# A nanobody against a Bacillaceae DUF2533 protein

A glutamate lay at the center of this site, projecting from a helix among acidic neighbors, with an exposed leucine one turn away. The target was a DUF2533 family protein from Bacillaceae, and the binder was a nanobody (VHH). All complexes described here were modeled, and every binding outcome was a prediction drawn from them, not a measurement.

Target sequence: MSVHQAISGQIEKRLLKEKEFLALDLRREEAIEETLTQAKKDPGEISVQRINQITKEMNQIAAQYRFPQRKNVTKEMIQSYINRKS

Starting nanobody: QVQLVETGGGLVQAGGSLRLSCVASGGLVVIKVYGWFRQAPGKERDFVAGIAWRRPKEYYQDSVKGRFTISRDNAKNTVYLQMNSLKPEDTAVYYCKAYQWDFMHTWTHKKVWGRGTLVTVSS

The predicted pose of the binder on its target:
Amino acid sequence: MSVHQAISGQIEKRLLKEKEFLALDLRREEAIEETLTQAKKDPGEISVQRINQITKEMNQIAAQYRFPQRKNVTKEMIQSYINRKS
Amino acid sequence: QVQLVETGGGLVQAGGSLRLSCVASGGLVVIKVYGWFRQAPGKERDFVAGIAWRRPKEYYQDSVKGRFTISRDNAKNTVYLQMNSLKPEDTAVYYCKAYQWDFMHTWTHKKVWGRGTLVTVSS
Repeated sequence: MSVHQAISGQIEKRLLKEKEFLALDLRREEAIEETLTQAKKDPGEISVQRINQITKEMNQIAAQYRFPQRKNVTKEMIQSYINRKS
Repeated sequence: QVQLVETGGGLVQAGGSLRLSCVASGGLVVIKVYGWFRQAPGKERDFVAGIAWRRPKEYYQDSVKGRFTISRDNAKNTVYLQMNSLKPEDTAVYYCKAYQWDFMHTWTHKKVWGRGTLVTVSS
């Protein structure tokens, strides 16, 4: 195995992690949409656990590869978002 | 206000190909990511493919990897979905979705959906 092949392997690994990060970012946004939908139907039953598990996974990759960090989402953020149109 | 219009749907035989287009207009400077979704009769809307606008990063649902290719033309503000080796289970309404920066709620994105285009794959 040449040094050139080892460098190509590192570049390929970073590219795969960028795709994983994009996939997680889209899944996080979908989880937010689902949470907003449920919160509009039942404002007393807001759960951010699914969103923040994805956020945690994203931030682990981001710390390793210097990608953008994502903020944890709180119930108060969800409530505020829903109330913005009133 | 961003608006999305999908074209390219139609009837095609199994094994065939179609190319979907999604043309974006309006407040285009704030779009971060485009995605394609599909909804088969009686099913929930499912993710198909996504593409980041600034850097060439693509992501595919496992069932379409190797058969579908998402791409973009920044000059035309257009996103494409090339669908090859089509199967009857690919039959669905295909929707384009844009994710925009939300300056009031920076923890999430604004989302815009297109109207959809019907793809029917006959056996």

Numbering runs sequentially along each chain and follows no antibody scheme. In the starting model, the binder's CDR2 lay near target E18 and A23, while CDR3 crossed the central glutamate, E29, and reached Y81 on another helix. Each mutant was built on the current lead and compared with it.

## The CDR2 edge and the CDR3 core

The first mutation was K57L, in CDR2, where the lysine rested against target E18 without forming a salt bridge. When it was introduced, predicted binding improved, and the mutant became the current lead. Leucine kept the E18 contact, while binder T108 lost touch with target Y81. The contacts did not explain the gain, though leucine may have offered the same packing without placing a charge near target K19.

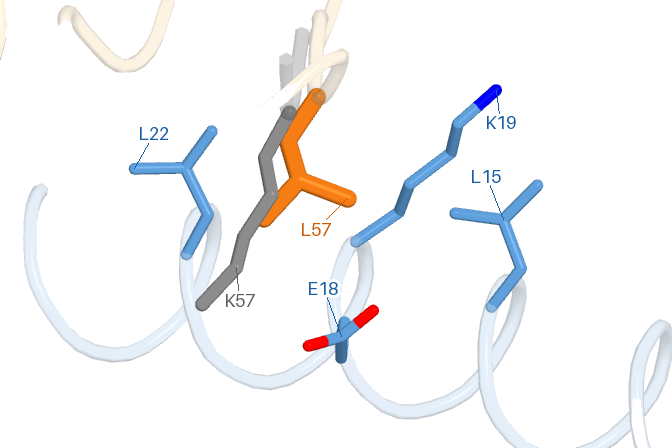
K57L near target L15, E18, K19 and L22, with the old side chain in gray, the new one in orange and target residues in blue. Dashes in these pictures mark polar contacts in a single prediction; some don't hold up in repeat predictions, and the text doesn't count them.

Y99F removed the hydroxyl from a CDR3 tyrosine that lay across target L26 and E29. Swapped into the current lead, it impaired predicted binding and was dropped. The ring kept both contacts, but binder K111 lost its salt bridge to target E33. The hydroxyl may have suited these acidic surroundings, although it had made no evident hydrogen bond to the target.

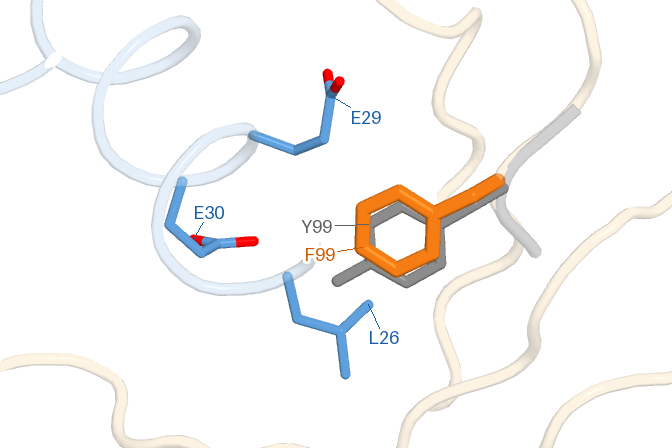
Y99F with target L26, E29 and E30.

W107G removed a CDR3 tryptophan that nestled among target I32, V73, M77, I78 and Y81 and made a backbone hydrogen bond to R28. The model suggested that this left affinity far lower than before. The mutant could not be placed reliably on the target, probably because glycine left that hydrophobic pocket empty and loosened the loop.

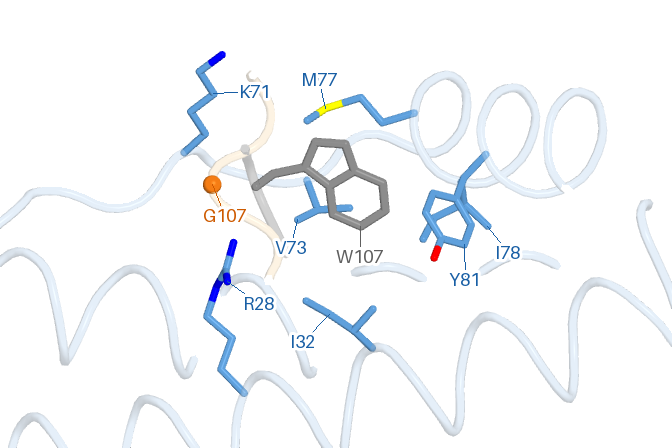
W107G, overlaid on the earlier design's pose, with target R28, I32, V73, M77, I78 and Y81.

H109Y replaced a CDR3 histidine that hydrogen-bonded to target D25, leaned on E29 and bonded to E29 through its backbone. This was a predicted improvement, and the mutant became the current lead, carrying K57L with it. Tyrosine preserved those interactions, added packing against D25 and formed a hydrogen bond to target R70. Binder K32 lost its salt bridge to D25 but also its unfavorable closeness to R70. A longer, neutral side chain able to bond with both acid and base plausibly suited this mixed patch.

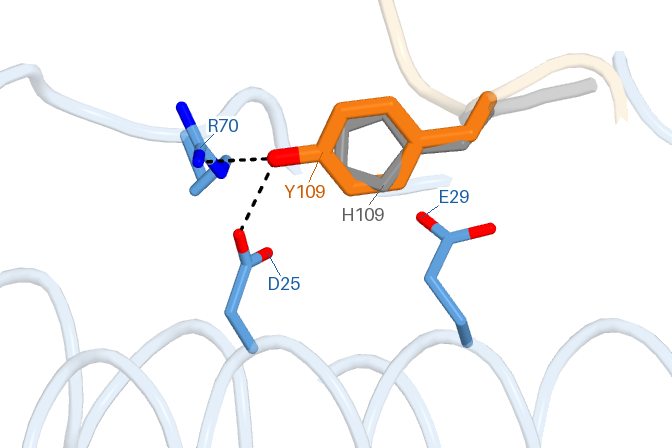
H109Y with target D25, E29 and R70.

## The CDR2 flank and the CDR3 tip

Y59W enlarged a CDR2 residue that touched target A23. The predicted outcome was no real change in binding, so tyrosine stayed. Tryptophan spread over target K19, L22, A23 and L26, binder L57 reached L22, and binder T106 gained a backbone hydrogen bond to target R70. However, binder V33 left L22 and K111 stopped packing against E29, so the gains and losses may have canceled.

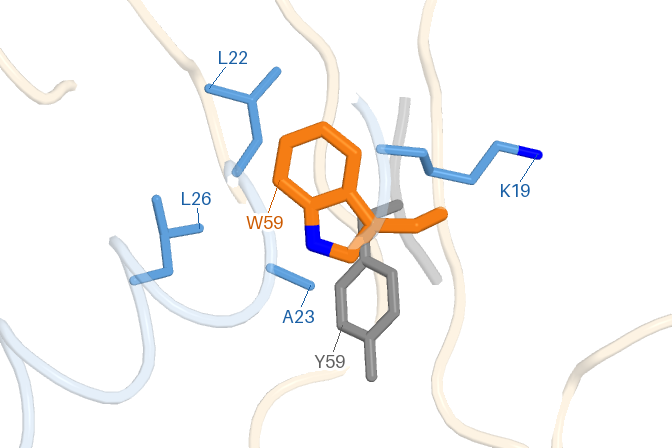
Y59W with target K19, L22, A23 and L26.

T108H changed the CDR3 threonine that hydrogen-bonded to target E29. Introducing it sharply decreased predicted affinity. Histidine pressed against target I32 and Y81 but made no bond to E29, suggesting that extra packing was a poor exchange for a short, well-placed hydroxyl.

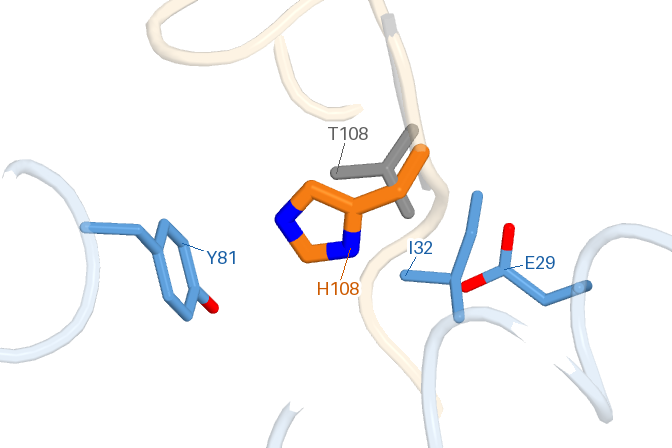
T108H with target E29, I32 and Y81.

W107G was then tried again, this time alongside Y109, with the tryptophan still in its pocket between target I32 and Y81. Predicted binding declined steeply, and again no dependable pose emerged. The added contacts of Y109 apparently could not make up for the missing ring.

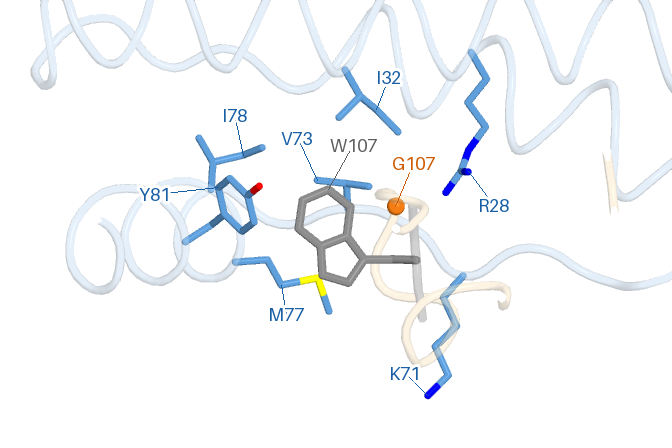
W107G with target R28, I32, V73, M77, I78 and Y81.

H105D put an acid where a CDR3 histidine had rested on target Y81. The change did not appreciably alter predicted binding and was not kept. Aspartate retained the Y81 contact and added a salt bridge to target R84. Such a pair may be worth little at the edge of an interface, where water competes for both charges.

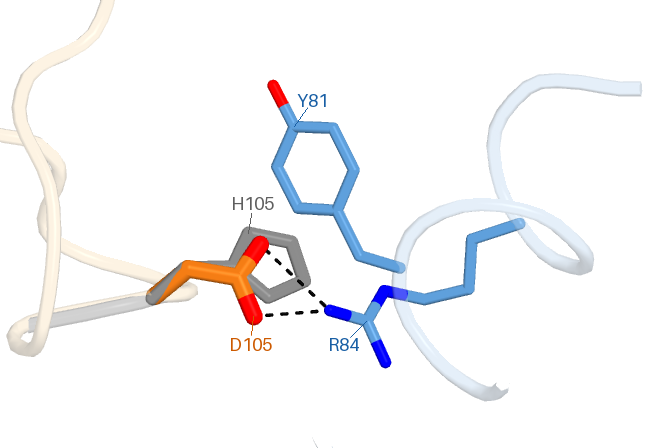
H105D with target Y81 and R84.

W107E introduced a charge in place of the tryptophan held by target I32, V73, M77, I78 and Y81. The model put affinity far below that of the current lead and gave no trustworthy pose. Glutamate probably filled too little of the pocket, and burying its carboxylate among nonpolar groups would have been costly.

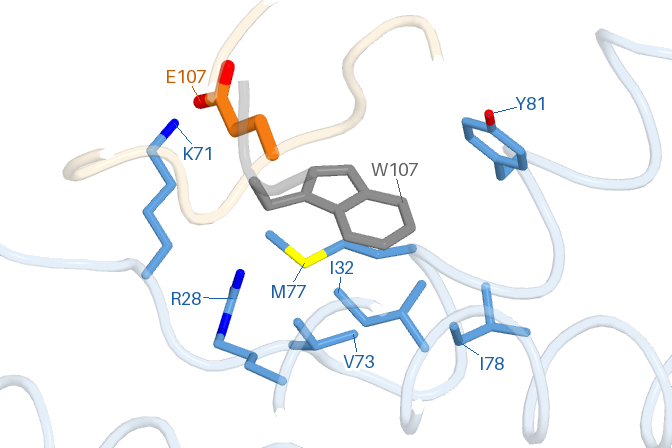
W107E, overlaid on the earlier design's pose, with target R28, I32, V73, M77, I78 and Y81.

W107V placed a small hydrophobic residue at the same pocket-facing position. It was a major setback for predicted binding. The pose shifted, and valine kept the backbone bond to target R28 but packed only against K71 and M77. Taken with glycine and glutamate, this suggested that the pocket needed bulk as well as nonpolar character.

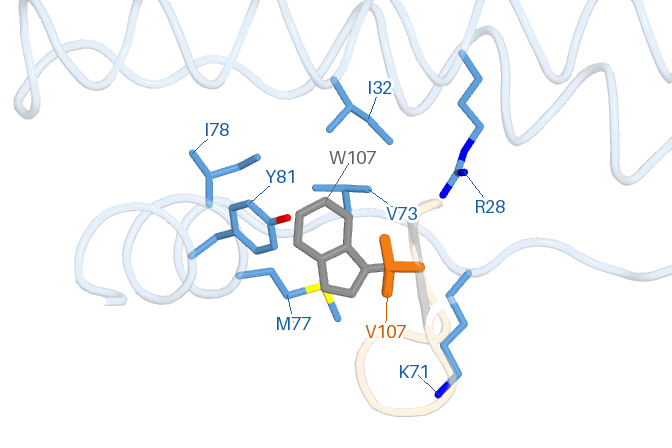
W107V with target R28, I32, K71, V73, M77, I78 and Y81.

## Around target L26, E29 and Y81

G50Y added a ring to a CDR2 glycine that only grazed target L26. The outcome was essentially unchanged predicted binding, and glycine was retained. Tyrosine settled against L26, but binder F47 lost its own contact there and V33 lost target L22. The ring seemed to displace existing packing more than add to it.

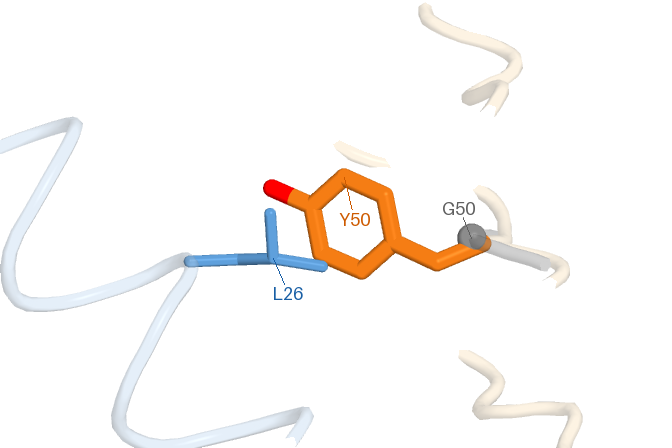
G50Y with target L26.

T108A trimmed away the hydroxyl that bonded to target E29. Introducing it decreased predicted affinity, though less severely than histidine had. Alanine only brushed target E29 and I32, and binder K111 no longer packed against E29. Since a smaller residue was unlikely to crowd the site, the lost hydrogen bond was the likeliest cause.

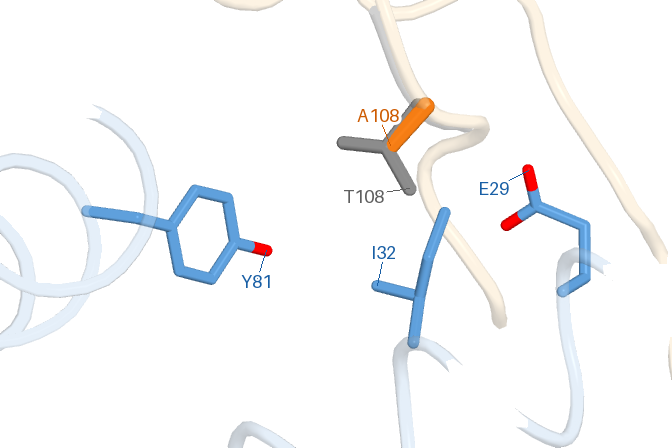
T108A with target E29, I32 and Y81.

D102I replaced a CDR3 aspartate that had only marginal contact with target Y81. Predicted binding held steady, and the current lead was unchanged. Isoleucine found no consistent partner on the target, consistent with a peripheral position. Elsewhere, binder F37 packed against target E30 and binder K97 formed a salt bridge with it, to no evident benefit.

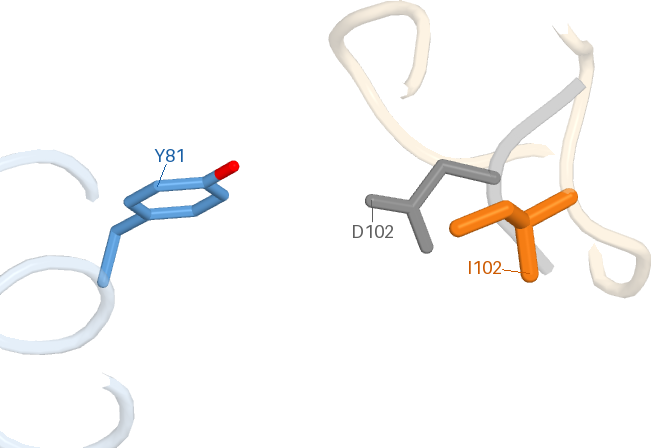
D102I with target Y81.

T108Y put an aromatic residue in place of the threonine bonded to target E29. Swapped into the current lead, it severely impaired predicted binding. The ring reached target I32, L36 and Y81, but its distant hydroxyl did not restore the E29 bond. Every substitution here lost that bond, and the bulky ones fared worst, perhaps because they also disturbed the seating of neighboring W107.

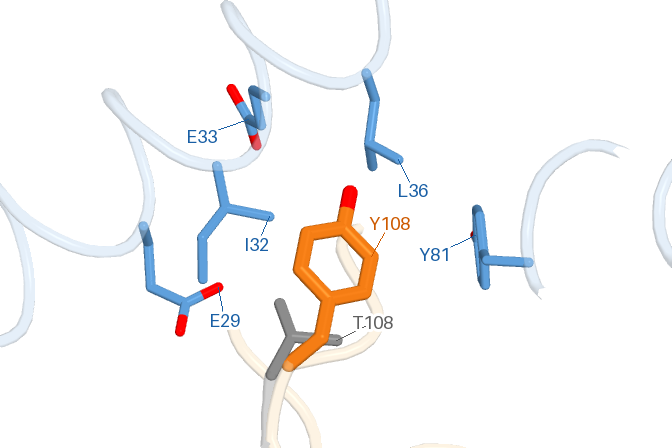
T108Y with target E29, I32, E33, L36 and Y81.

Y99L exchanged the ring lying over target L26 and E29 for a branched aliphatic side chain. The model suggested that affinity ended up much lower. Leucine scarcely reached either residue, and binder V33 lost L26, although L57 picked up target L22. The milder loss with phenylalanine implied that the ring's reach and flat face mattered.

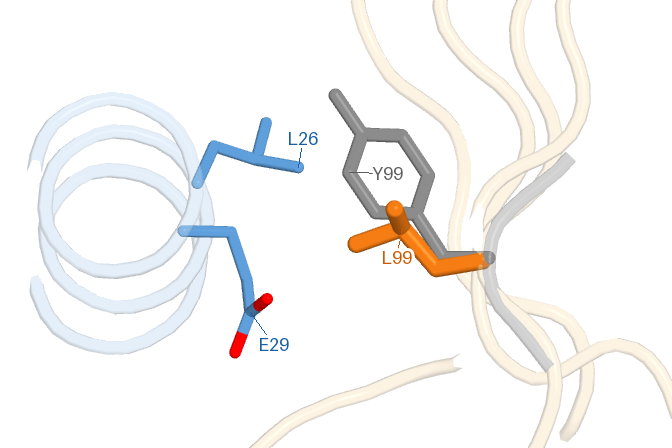
Y99L with target L26 and E29.

Y99E replaced that same tyrosine, packed against target L26 and E29, with an acid. This was a large predicted setback, and the complex could not be modeled with confidence. Glutamate probably both gave up the ring's packing and was repelled by target E29 and E30.

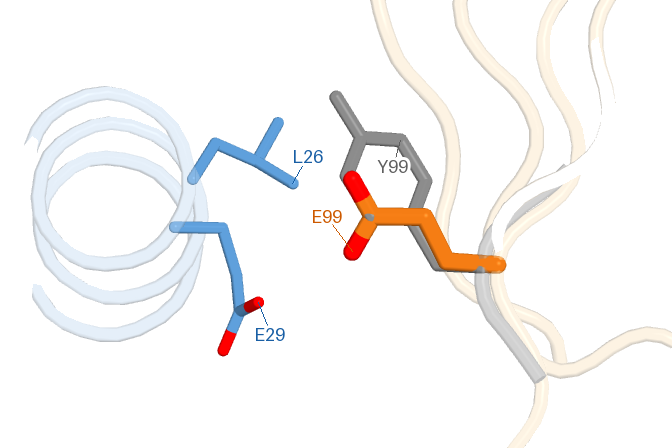
Y99E, overlaid on the earlier design's pose, with target L26 and E29.

## The interface as a whole

The best design carried K57L and H109Y. It was predicted to bind far better than the starting nanobody, and its interface was modeled with confidence.

Final nanobody: QVQLVETGGGLVQAGGSLRLSCVASGGLVVIKVYGWFRQAPGKERDFVAGIAWRRPLEYYQDSVKGRFTISRDNAKNTVYLQMNSLKPEDTAVYYCKAYQWDFMHTWTYKKVWGRGTLVTVSS

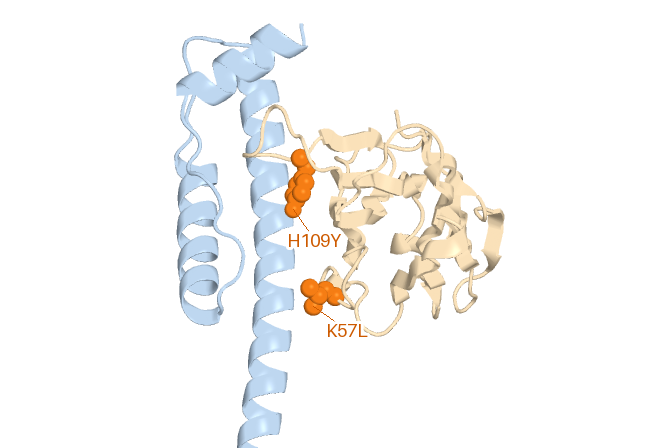
The whole final complex, with the target in pale blue, the binder in pale orange and side chains that differ from the start as orange spheres.

The predictions favored a binder anchored by CDR3. They called for tryptophan at 107 to fill the pocket formed by target I32, V73, M77, I78 and Y81, threonine at 108 to hydrogen-bond to E29, and tyrosine at 99 to cover L26 and E29. They preferred tyrosine to histidine at 109, spanning target D25 and R70, and leucine to lysine at 57, beside E18. Binder R55, K97 and K111 supplied salt bridges to the target's glutamates, but were never mutated, so their worth remained unknown.

Larger rings at 50 and 59, an acid at 105 and a hydrophobe at 102 brought no predicted advantage. The changes the predictions argued against were a small or charged residue at 107, added bulk or a missing hydroxyl at 108, and any loss of the tyrosine at 99, above all to a side chain without a ring.